Substitutions in a minibinder against a pyridoxamine 5'-phosphate oxidase N-terminal domain-containing protein

The target is a pyridoxamine 5'-phosphate oxidase N-terminal domain-containing protein.

Target sequence: MSKPAVKPILPEEVEALARAVVQADRFPHLATISGDQPCVRPVSPVRTDGFTVYVANLRSYHKTAEIAANPKVELCYLDDHHDQVRLTGVAEIVTERPVLQEIWDTSPLLRQYLGSLDNPALIIYRIRPTRVRFMREWALEYHDVPLPAGTATTTPPAATAAPAGPTAATGKSGA

Starting binder sequence: GELTKKQREEIEREVDEFAQAAAKLIDAAKEALGDKQQDAPEDLFNYLLIAVDLYGEYLEKKARQ

Folding the sequences together gives this model.
Amino acid sequence: MSKPAVKPILPEEVEALARAVVQADRFPHLATISGDQPCVRPVSPVRTDGFTVYVANLRSYHKTAEIAANPKVELCYLDDHHDQVRLTGVAEIVTERPVLQEIWDTSPLLRQYLGSLDNPALIIYRIRPTRVRFMREWALEYHDVPLPAGTATTTPPAATAAPAGPTAATGKSGA
Amino acid sequence: GELTKKQREEIEREVDEFAQAAAKLIDAAKEALGDKQQDAPEDLFNYLLIAVDLYGEYLEKKARQ
């Protein structure tokens, strides 16, 4: 038996520990609902601000109809040490042009595949958290991350840097 | 170390070329699988989003050494 004793998690540490897991797992799983059937798949968030997560989607993909009918979603993150975050939230379509432009400017695949930010196939979801839970490997206990009162925030938390994308490539028009 | 302007421009061009090839692969998968089998093209789209990022990170790492 060589597993070290689990260090207690101080309440003031929970947010930072959860943020580290969210930053470390670049392929979280997104759960949606299709009627009464749970659906899940990996996604590659294009931006994360605190616990607000942005996911690129194309209008023809299955999750489009699922989220339109039921915007309640959950992300599950797992890092290399098996620390976990479950982010329960509500997905909404981003309409703010400056936000779309920043994501576009840092996403070479979106630029090359879609050609224009105005391509009607592009949907960017913003998942606003309603609950964030952290669990350390082997702790068998989830700790809630404090969120602004009652619901998804309308005031962004003070931003810690999301991992910078590896490049800011200039796009080639392909559309 | 810090990347020079020339190095950053070369990395951006390399990443754009890779992203262009990745975009063609998405369309090829969609055509091969048809409209009713969109799970595989959707999964491929998400995998390629991260693959393009990882390629850029690899190039930056190599250039800094």

All structures here are computer models, and every effect on binding is predicted from them rather than measured.

1. The first step makes Phe45Asn and Glu60Asp in the binder's second helix. Phe45 nestles among the target's Ala56, Leu58, Tyr61 and Leu110, while Glu60 has no lasting contact. The pair is computed to be strongly unfavorable, and the starting design stays. The binder can no longer be placed reliably on the target. The likelier cause is Asn45, since a small polar amide is a poor replacement for an aromatic ring in a hydrophobic patch.

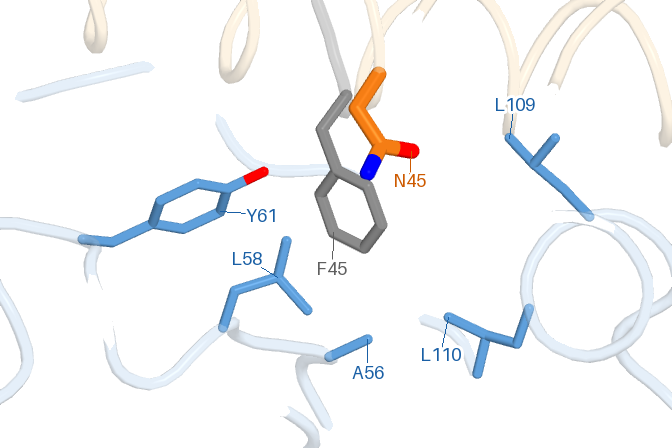
Phe45Asn near the target's Ala56, Leu58, Tyr61 and Leu110, with the old side chain gray, the new one orange and target residues blue. Only one of the repeated predictions is pictured each time, with dashes for its possible hydrogen bonds; the text follows the consensus of the predictions, so the two can differ.

2. Ala22Leu and Asp27Ile change the first helix, where Ala22 grazes the target's Leu109 and Asp27 lies against its Tyr113 and hydrogen-bonds to it. Together they are computed to be unfavorable and are dropped. Leu22 still only grazes Leu109, and Ile27 touches Tyr113 without the hydrogen bond. The added hydrophobic bulk seems to buy little, though either substitution could be responsible.

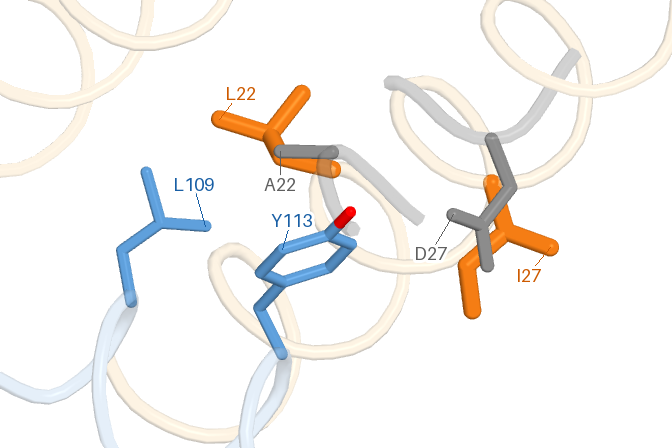
Asp27Ile and Ala22Leu with the target's Leu109 and Tyr113.

3. Next come Glu42Arg and Glu57Asp. Glu42 rests on the target's Tyr61 and forms a salt bridge with its Lys63, while Glu57 pairs with the target's Arg26. This step is computed to be unfavorable and is not kept. Asp57 preserves its salt bridge, but Arg42 retains only the Tyr61 contact. The binder's Asp27 and Asp39 also lose their hydrogen bonds, although its Phe45 gains some packing. Placing a positive charge near Lys63 is the probable problem.

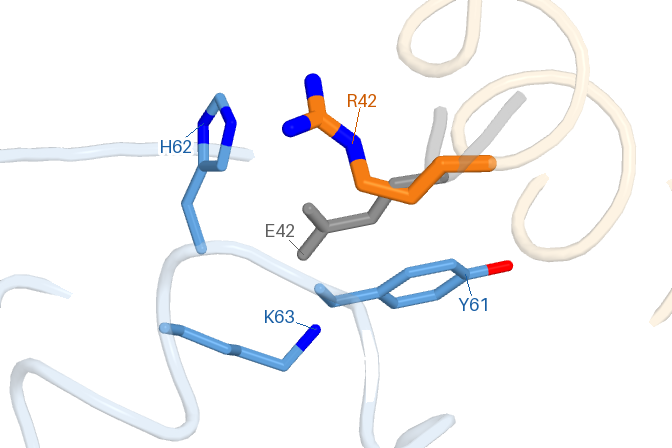
Glu42Arg beside the target's Tyr61, His62 and Lys63.

4. This step combines Asn46Gln with Glu60Lys. Asn46 touches the target's Val43 and hydrogen-bonds with Ser44, and Glu60 makes no steady contact. The combination is computed to be favorable and becomes the best design so far. Gln46 hydrogen-bonds to the target backbone at both Ser44 and Ala56 and also touches Phe27, while the binder's Glu42 picks up backbone hydrogen bonds at His62 and Lys63. Lys60 stays out of contact, so glutamine's extra reach is the more plausible explanation.

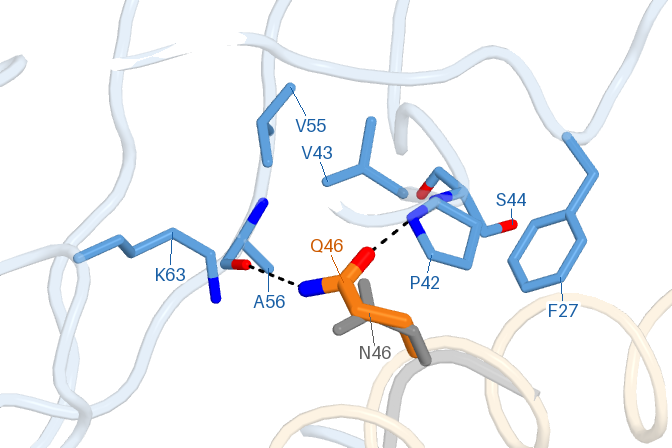
Asn46Gln with the target's Phe27, Val43, Ser44 and Ala56.

5. Ala19Met and Gln46Leu follow. Ala19 fits against the target's Pro108 and Gln112, and Gln46 makes the backbone hydrogen bonds just described. The result is computed to be strongly unfavorable, so both are discarded. The model finds no dependable binding arrangement. Leucine's side chain cannot hydrogen-bond to the target backbone, and methionine may be too large for alanine's place. Either or both could account for the loss.

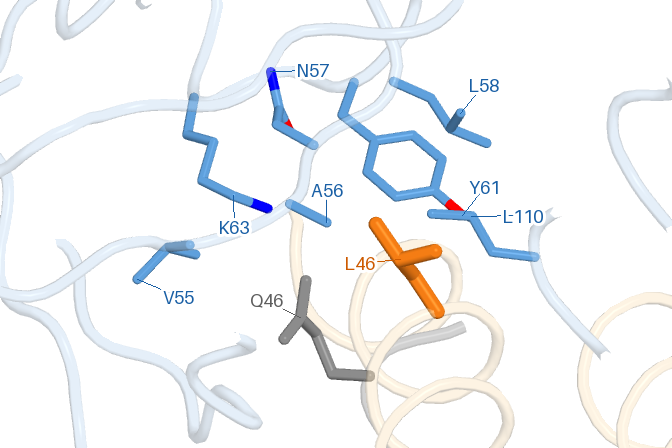
Gln46Leu near the target's Ala56, Leu58, Tyr61 and Lys63.

6. Val52Ile enlarges a side chain that rests on the target's Pro108. It is computed to be neutral, and valine stays. Ile52 reaches the target's Leu109 as well, but the binder's Leu49 loses touch with Leu110. The extra carbon apparently redistributes the packing without improving it.

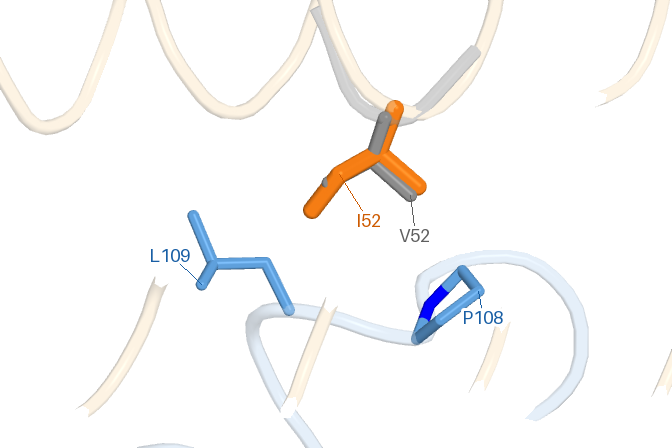
Val52Ile against the target's Pro108 and Leu109.

7. Gln20Lys and Ile50Gly alter one position on each helix. Gln20 lies against the target's Gln112, and Ile50 against its Arg26. The pair is computed to be favorable, and both are carried forward. Lys20 still meets Gln112. Gly50 only brushes Arg26, Phe27 and Ser44, but the binder's Leu54 now reaches Arg26. Glycine usually costs a helix some stability, yet removing this side chain may let the helix settle closer to the target. Lys20 could also contribute.

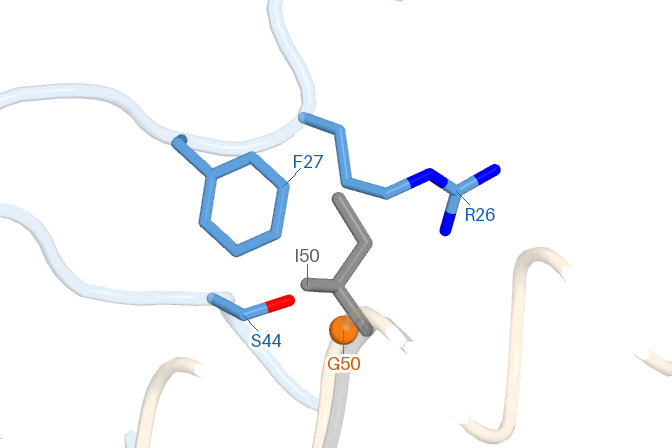
Ile50Gly with the target's Arg26, Phe27 and Ser44.

8. Pro41Ile replaces a residue that makes only glancing contact with the target's Tyr61. On its own it is computed to be favorable, giving a new best design so far. Ile41 sits firmly against the tyrosine, and the binder's Leu54 gains contact with the target's Phe27. The binder's Glu42 gives up its backbone hydrogen bond to Lys63, and its Tyr47 leaves the target's Pro42. Better hydrophobic cover of the Tyr61 ring probably outweighs these losses.

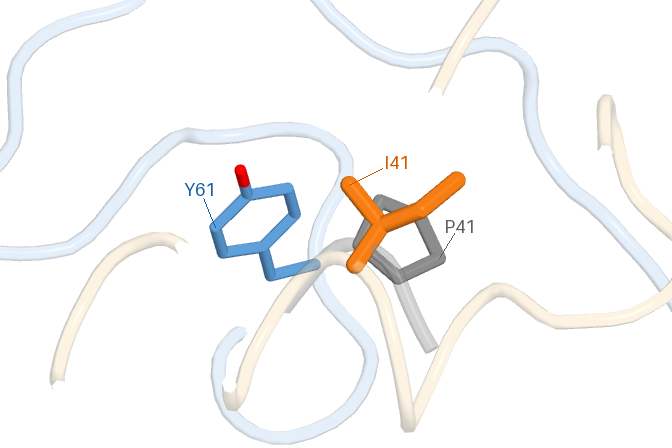
Pro41Ile next to the target's Tyr61.

9. Asp16Glu lengthens the acid that forms a salt bridge with the target's Arg111. The effect is computed to be negligible, so Asp16 remains. Glu16 keeps the bridge and adds a hydrogen bond to the target's Gln112. That bond may be worth little because water can satisfy the same polar groups.

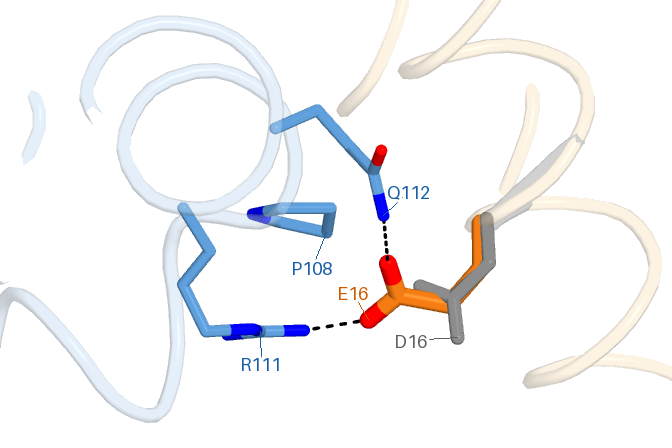
Asp16Glu with the target's Pro108, Arg111 and Gln112.

10. Asp27Lys reverses the charge of the residue that touches and hydrogen-bonds to the target's Tyr113. It is computed to be neutral and is not adopted. Lys27 lies along the tyrosine without the hydrogen bond. That bond therefore looks dispensable, and its loss alone is unlikely to explain step 2.

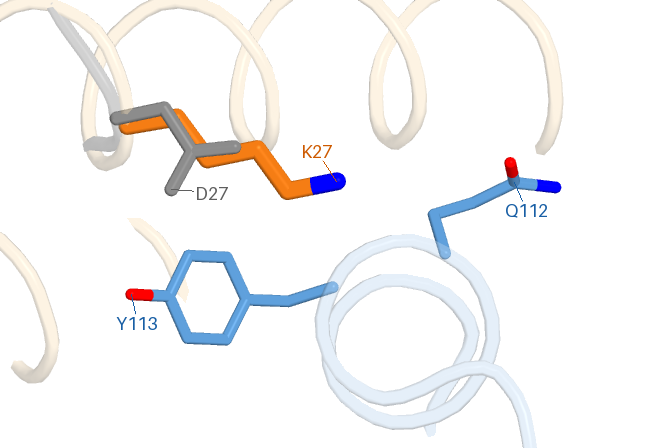
Asp27Lys near the target's Gln112 and Tyr113.

11. Here the substitutions are Gln38Pro and Val52Thr, at residues touching the target's His62 and Pro108, respectively. Jointly they are computed to make little difference, and neither is kept. Both new residues hold the same partners, although the binder's Glu42 no longer rests on His62 and its Leu54 leaves Phe27. Threonine has nearly valine's shape, which may be enough for Pro108.

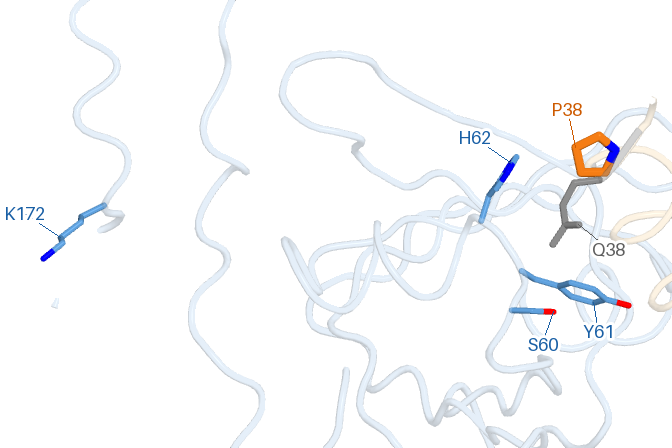
Gln38Pro beside the target's Ser60, Tyr61 and His62.

12. Asp16Ser and Val52Phe change the salt-bridge partner of the target's Arg111 and a residue resting on its Pro108. This step is computed to be strongly unfavorable and is set aside. Ser16 has no steady contact, Phe52 touches Pro108 and Leu109, and the binder's Leu54 loses Phe27. The missing salt bridge may be costly, or the ring may crowd a site that tolerates isoleucine and threonine. The two effects cannot be separated here.

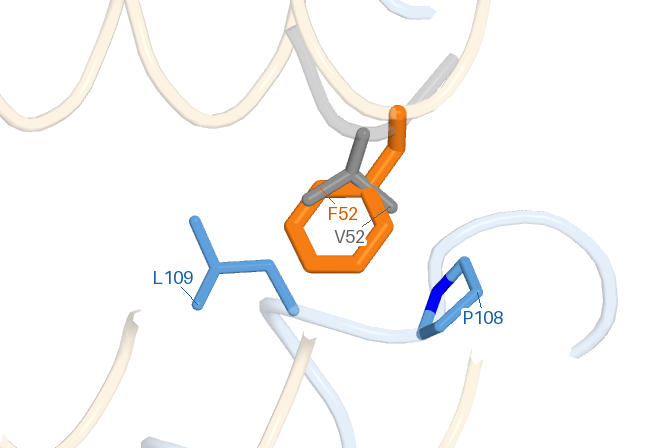
Val52Phe against the target's Pro108 and Leu109.

13. Gly50Glu comes with Glu57Tyr. In the best design so far, Gly50 hydrogen-bonds through its backbone to the target's Ser44, and Glu57 pairs with Arg26. The two are computed to be unfavorable and are dropped. Glu50 touches Phe27, and both it and the binder's Asp53 form salt bridges with Arg26. However, the Ser44 bond disappears, Leu54 leaves Phe27, and Tyr57 has no stable partner. The new charge pairs seemingly cannot repay those losses.

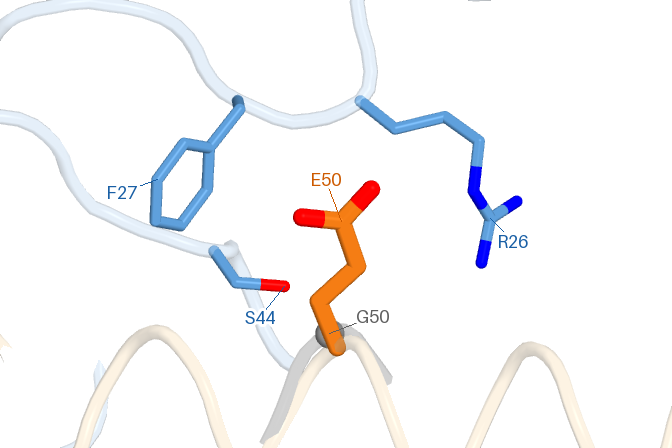
Gly50Glu with the target's Arg26, Phe27 and Ser44.

14. Gly50Val changes only the glycine whose backbone bonds to the target's Ser44. It is computed to be unfavorable, so glycine stays. Val50 and the binder's Gln46 both touch Phe27, but the Ser44 bond and Leu54's contact with Phe27 vanish again. Along with the isoleucine and glutamate results, this suggests that a side chain here obstructs the helix's close approach.

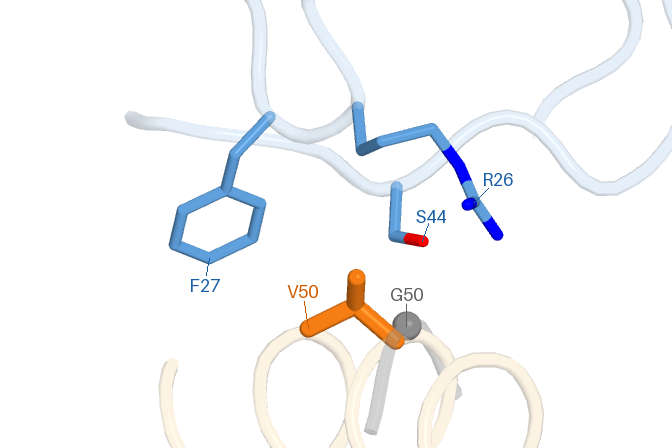
Gly50Val near the target's Arg26, Phe27 and Ser44.

15. Lys20Gln and Gln46Asn restore two starting residues. Lys20 now only skims the target's Gln112, while Gln46 touches Val43 and bonds to the backbone of Ser44 and Ala56. The reversal is computed to be unfavorable and is not retained. Gln20 makes fuller contact with Gln112, but Asn46 keeps only Val43, and the binder's Glu42 no longer rests on His62. Asparagine is probably too short to span the two backbone sites.

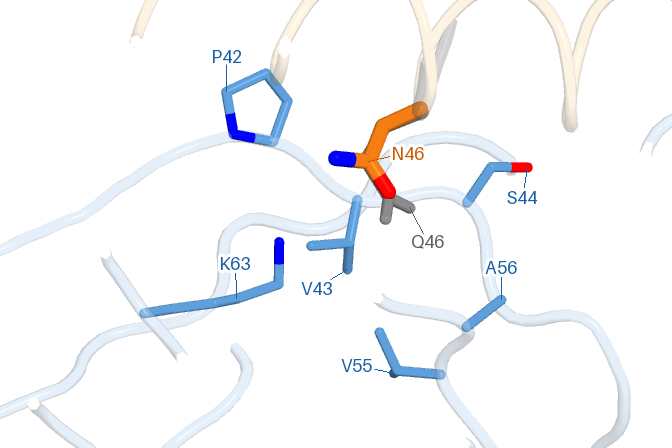
Gln46Asn with the target's Val43, Ser44 and Ala56.

16. Lys20Glu and Gln46Glu put acids at the same positions, one beside the target's Gln112 and the other bonded to its Ser44 and Ala56. The outcome is computed to be unfavorable, and both are discarded. Glu20 touches Gln112. Glu46 keeps Val43 and Ser44 and gains a salt bridge with Lys63, but loses the Ala56 bond. A carboxylate has glutamine's reach but cannot donate a hydrogen bond, which may explain this, although Glu20 could share the cost.

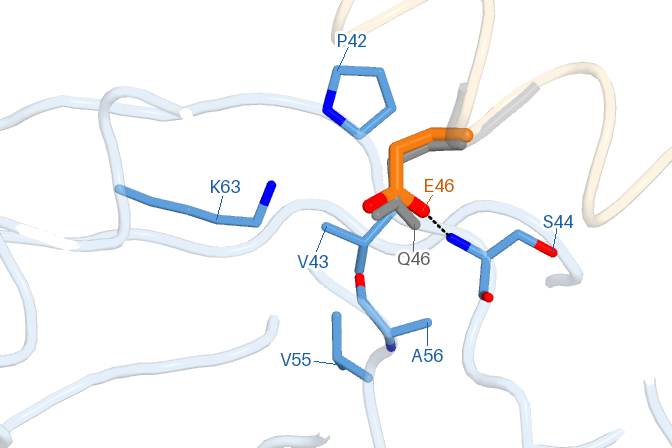
Gln46Glu with the target's Ser44, Ala56 and Lys63.

17. Glu57Asp, this time alone, shortens the acid paired with the target's Arg26. It is computed to be neutral, and Glu57 stays. Asp57 forms the same salt bridge, so either length appears to serve. This points further toward Glu42Arg as the costly substitution in step 3.

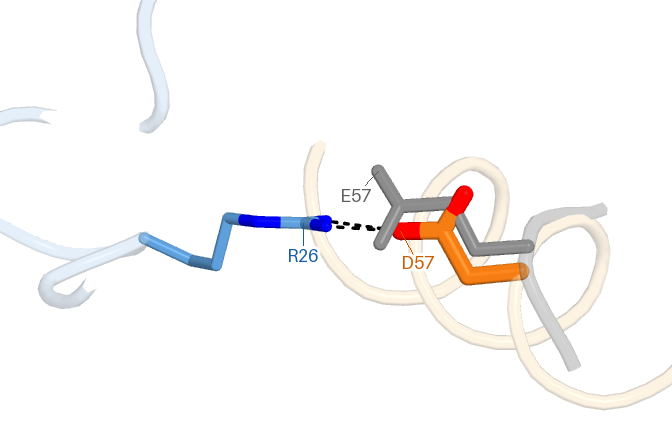
Glu57Asp beside the target's Arg26.

18. Ile41Gly and Gln46Asp replace the residue covering the target's Tyr61 and the one bonding to its Ser44 and Ala56. The pair is computed to be unfavorable and is not carried forward. Gly41 hardly reaches Tyr61, and Asp46, like glutamate, trades the Ala56 bond for a salt bridge with Lys63. The binder's Gln38 gains a hydrogen bond to His62, while its Leu54 loses Phe27. Both substitutions plausibly contribute, since each removes an interaction that came with an earlier gain.

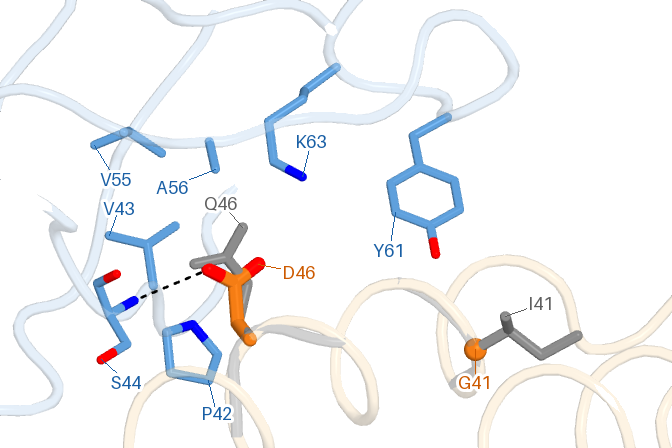
Gln46Asp and Ile41Gly with the target's Ser44, Ala56, Tyr61 and Lys63.

19. Lys24Glu reverses a charge in the first helix, at a position with no regular target contact. It is computed to have no appreciable effect, and lysine stays. Glu24 finds no partner either, so the charge here probably matters little to the interface.

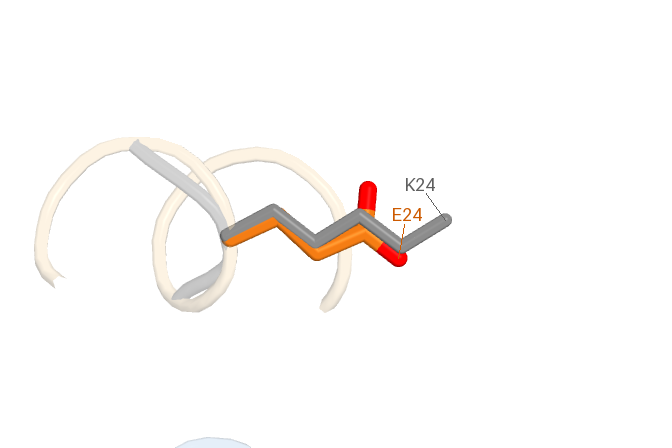
Lys24Glu, with no target residue close enough to be drawn.

The best design overall is the one reached in step 8, carrying Gln20Lys, Pro41Ile, Asn46Gln, Ile50Gly and Glu60Lys. It is predicted to bind far better than the starting design, and its interface is modelled with confidence.

Final binder sequence: GELTKKQREEIEREVDEFAKAAAKLIDAAKEALGDKQQDAIEDLFQYLLGAVDLYGEYLKKKARQ

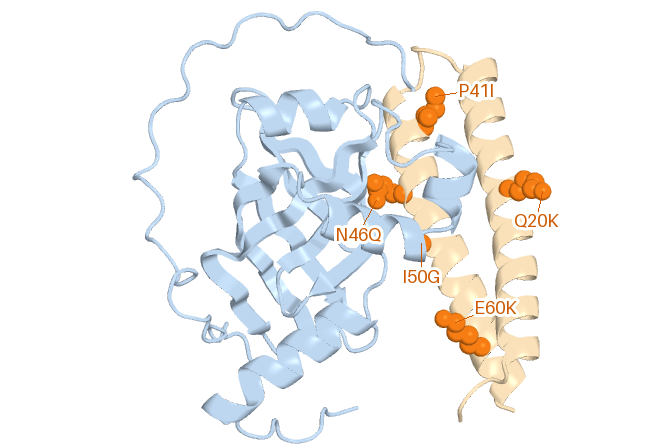
The whole final complex, with the target pale blue, the binder pale orange and the side chains that differ from the start as orange spheres.

Against this target, the predictions favor a second helix that combines hydrophobic packing with backbone hydrogen bonds. Binder position 45 appears to need a large hydrophobic side chain for the target's Ala56, Leu58, Tyr61 and Leu110, with Leu49 packing nearby. Isoleucine suits position 41, over the target's Tyr61. Position 46 does best with glutamine, a neutral amide long enough to reach the target backbone at Ser44 and Ala56. Glycine is preferred at 50, probably because it lets the helix approach Ser44 and lets the binder's Leu54 meet the target's Arg26 and Phe27.

The predictions also favor keeping acids at binder positions 16, 42 and 57, opposite the target's Arg111, Lys63 and Arg26. Aspartate and glutamate serve about equally at 16 and 57. The binder's Val15, Ala19, Ala23, Ile26 and Val52 cover the target's helical stretch from Pro108 to Tyr113, and none of the enlargements tried along that stretch helped. Positions 24, 27 and 38 appear tolerant.

The clearest thing to avoid is a side chain at 50. Designs with asparagine at 45, a positive charge at 42, leucine, asparagine or an acid at 46, or bulky residues at 19 or 52 are also computed to be unfavorable, though each of those substitutions was tried alongside another.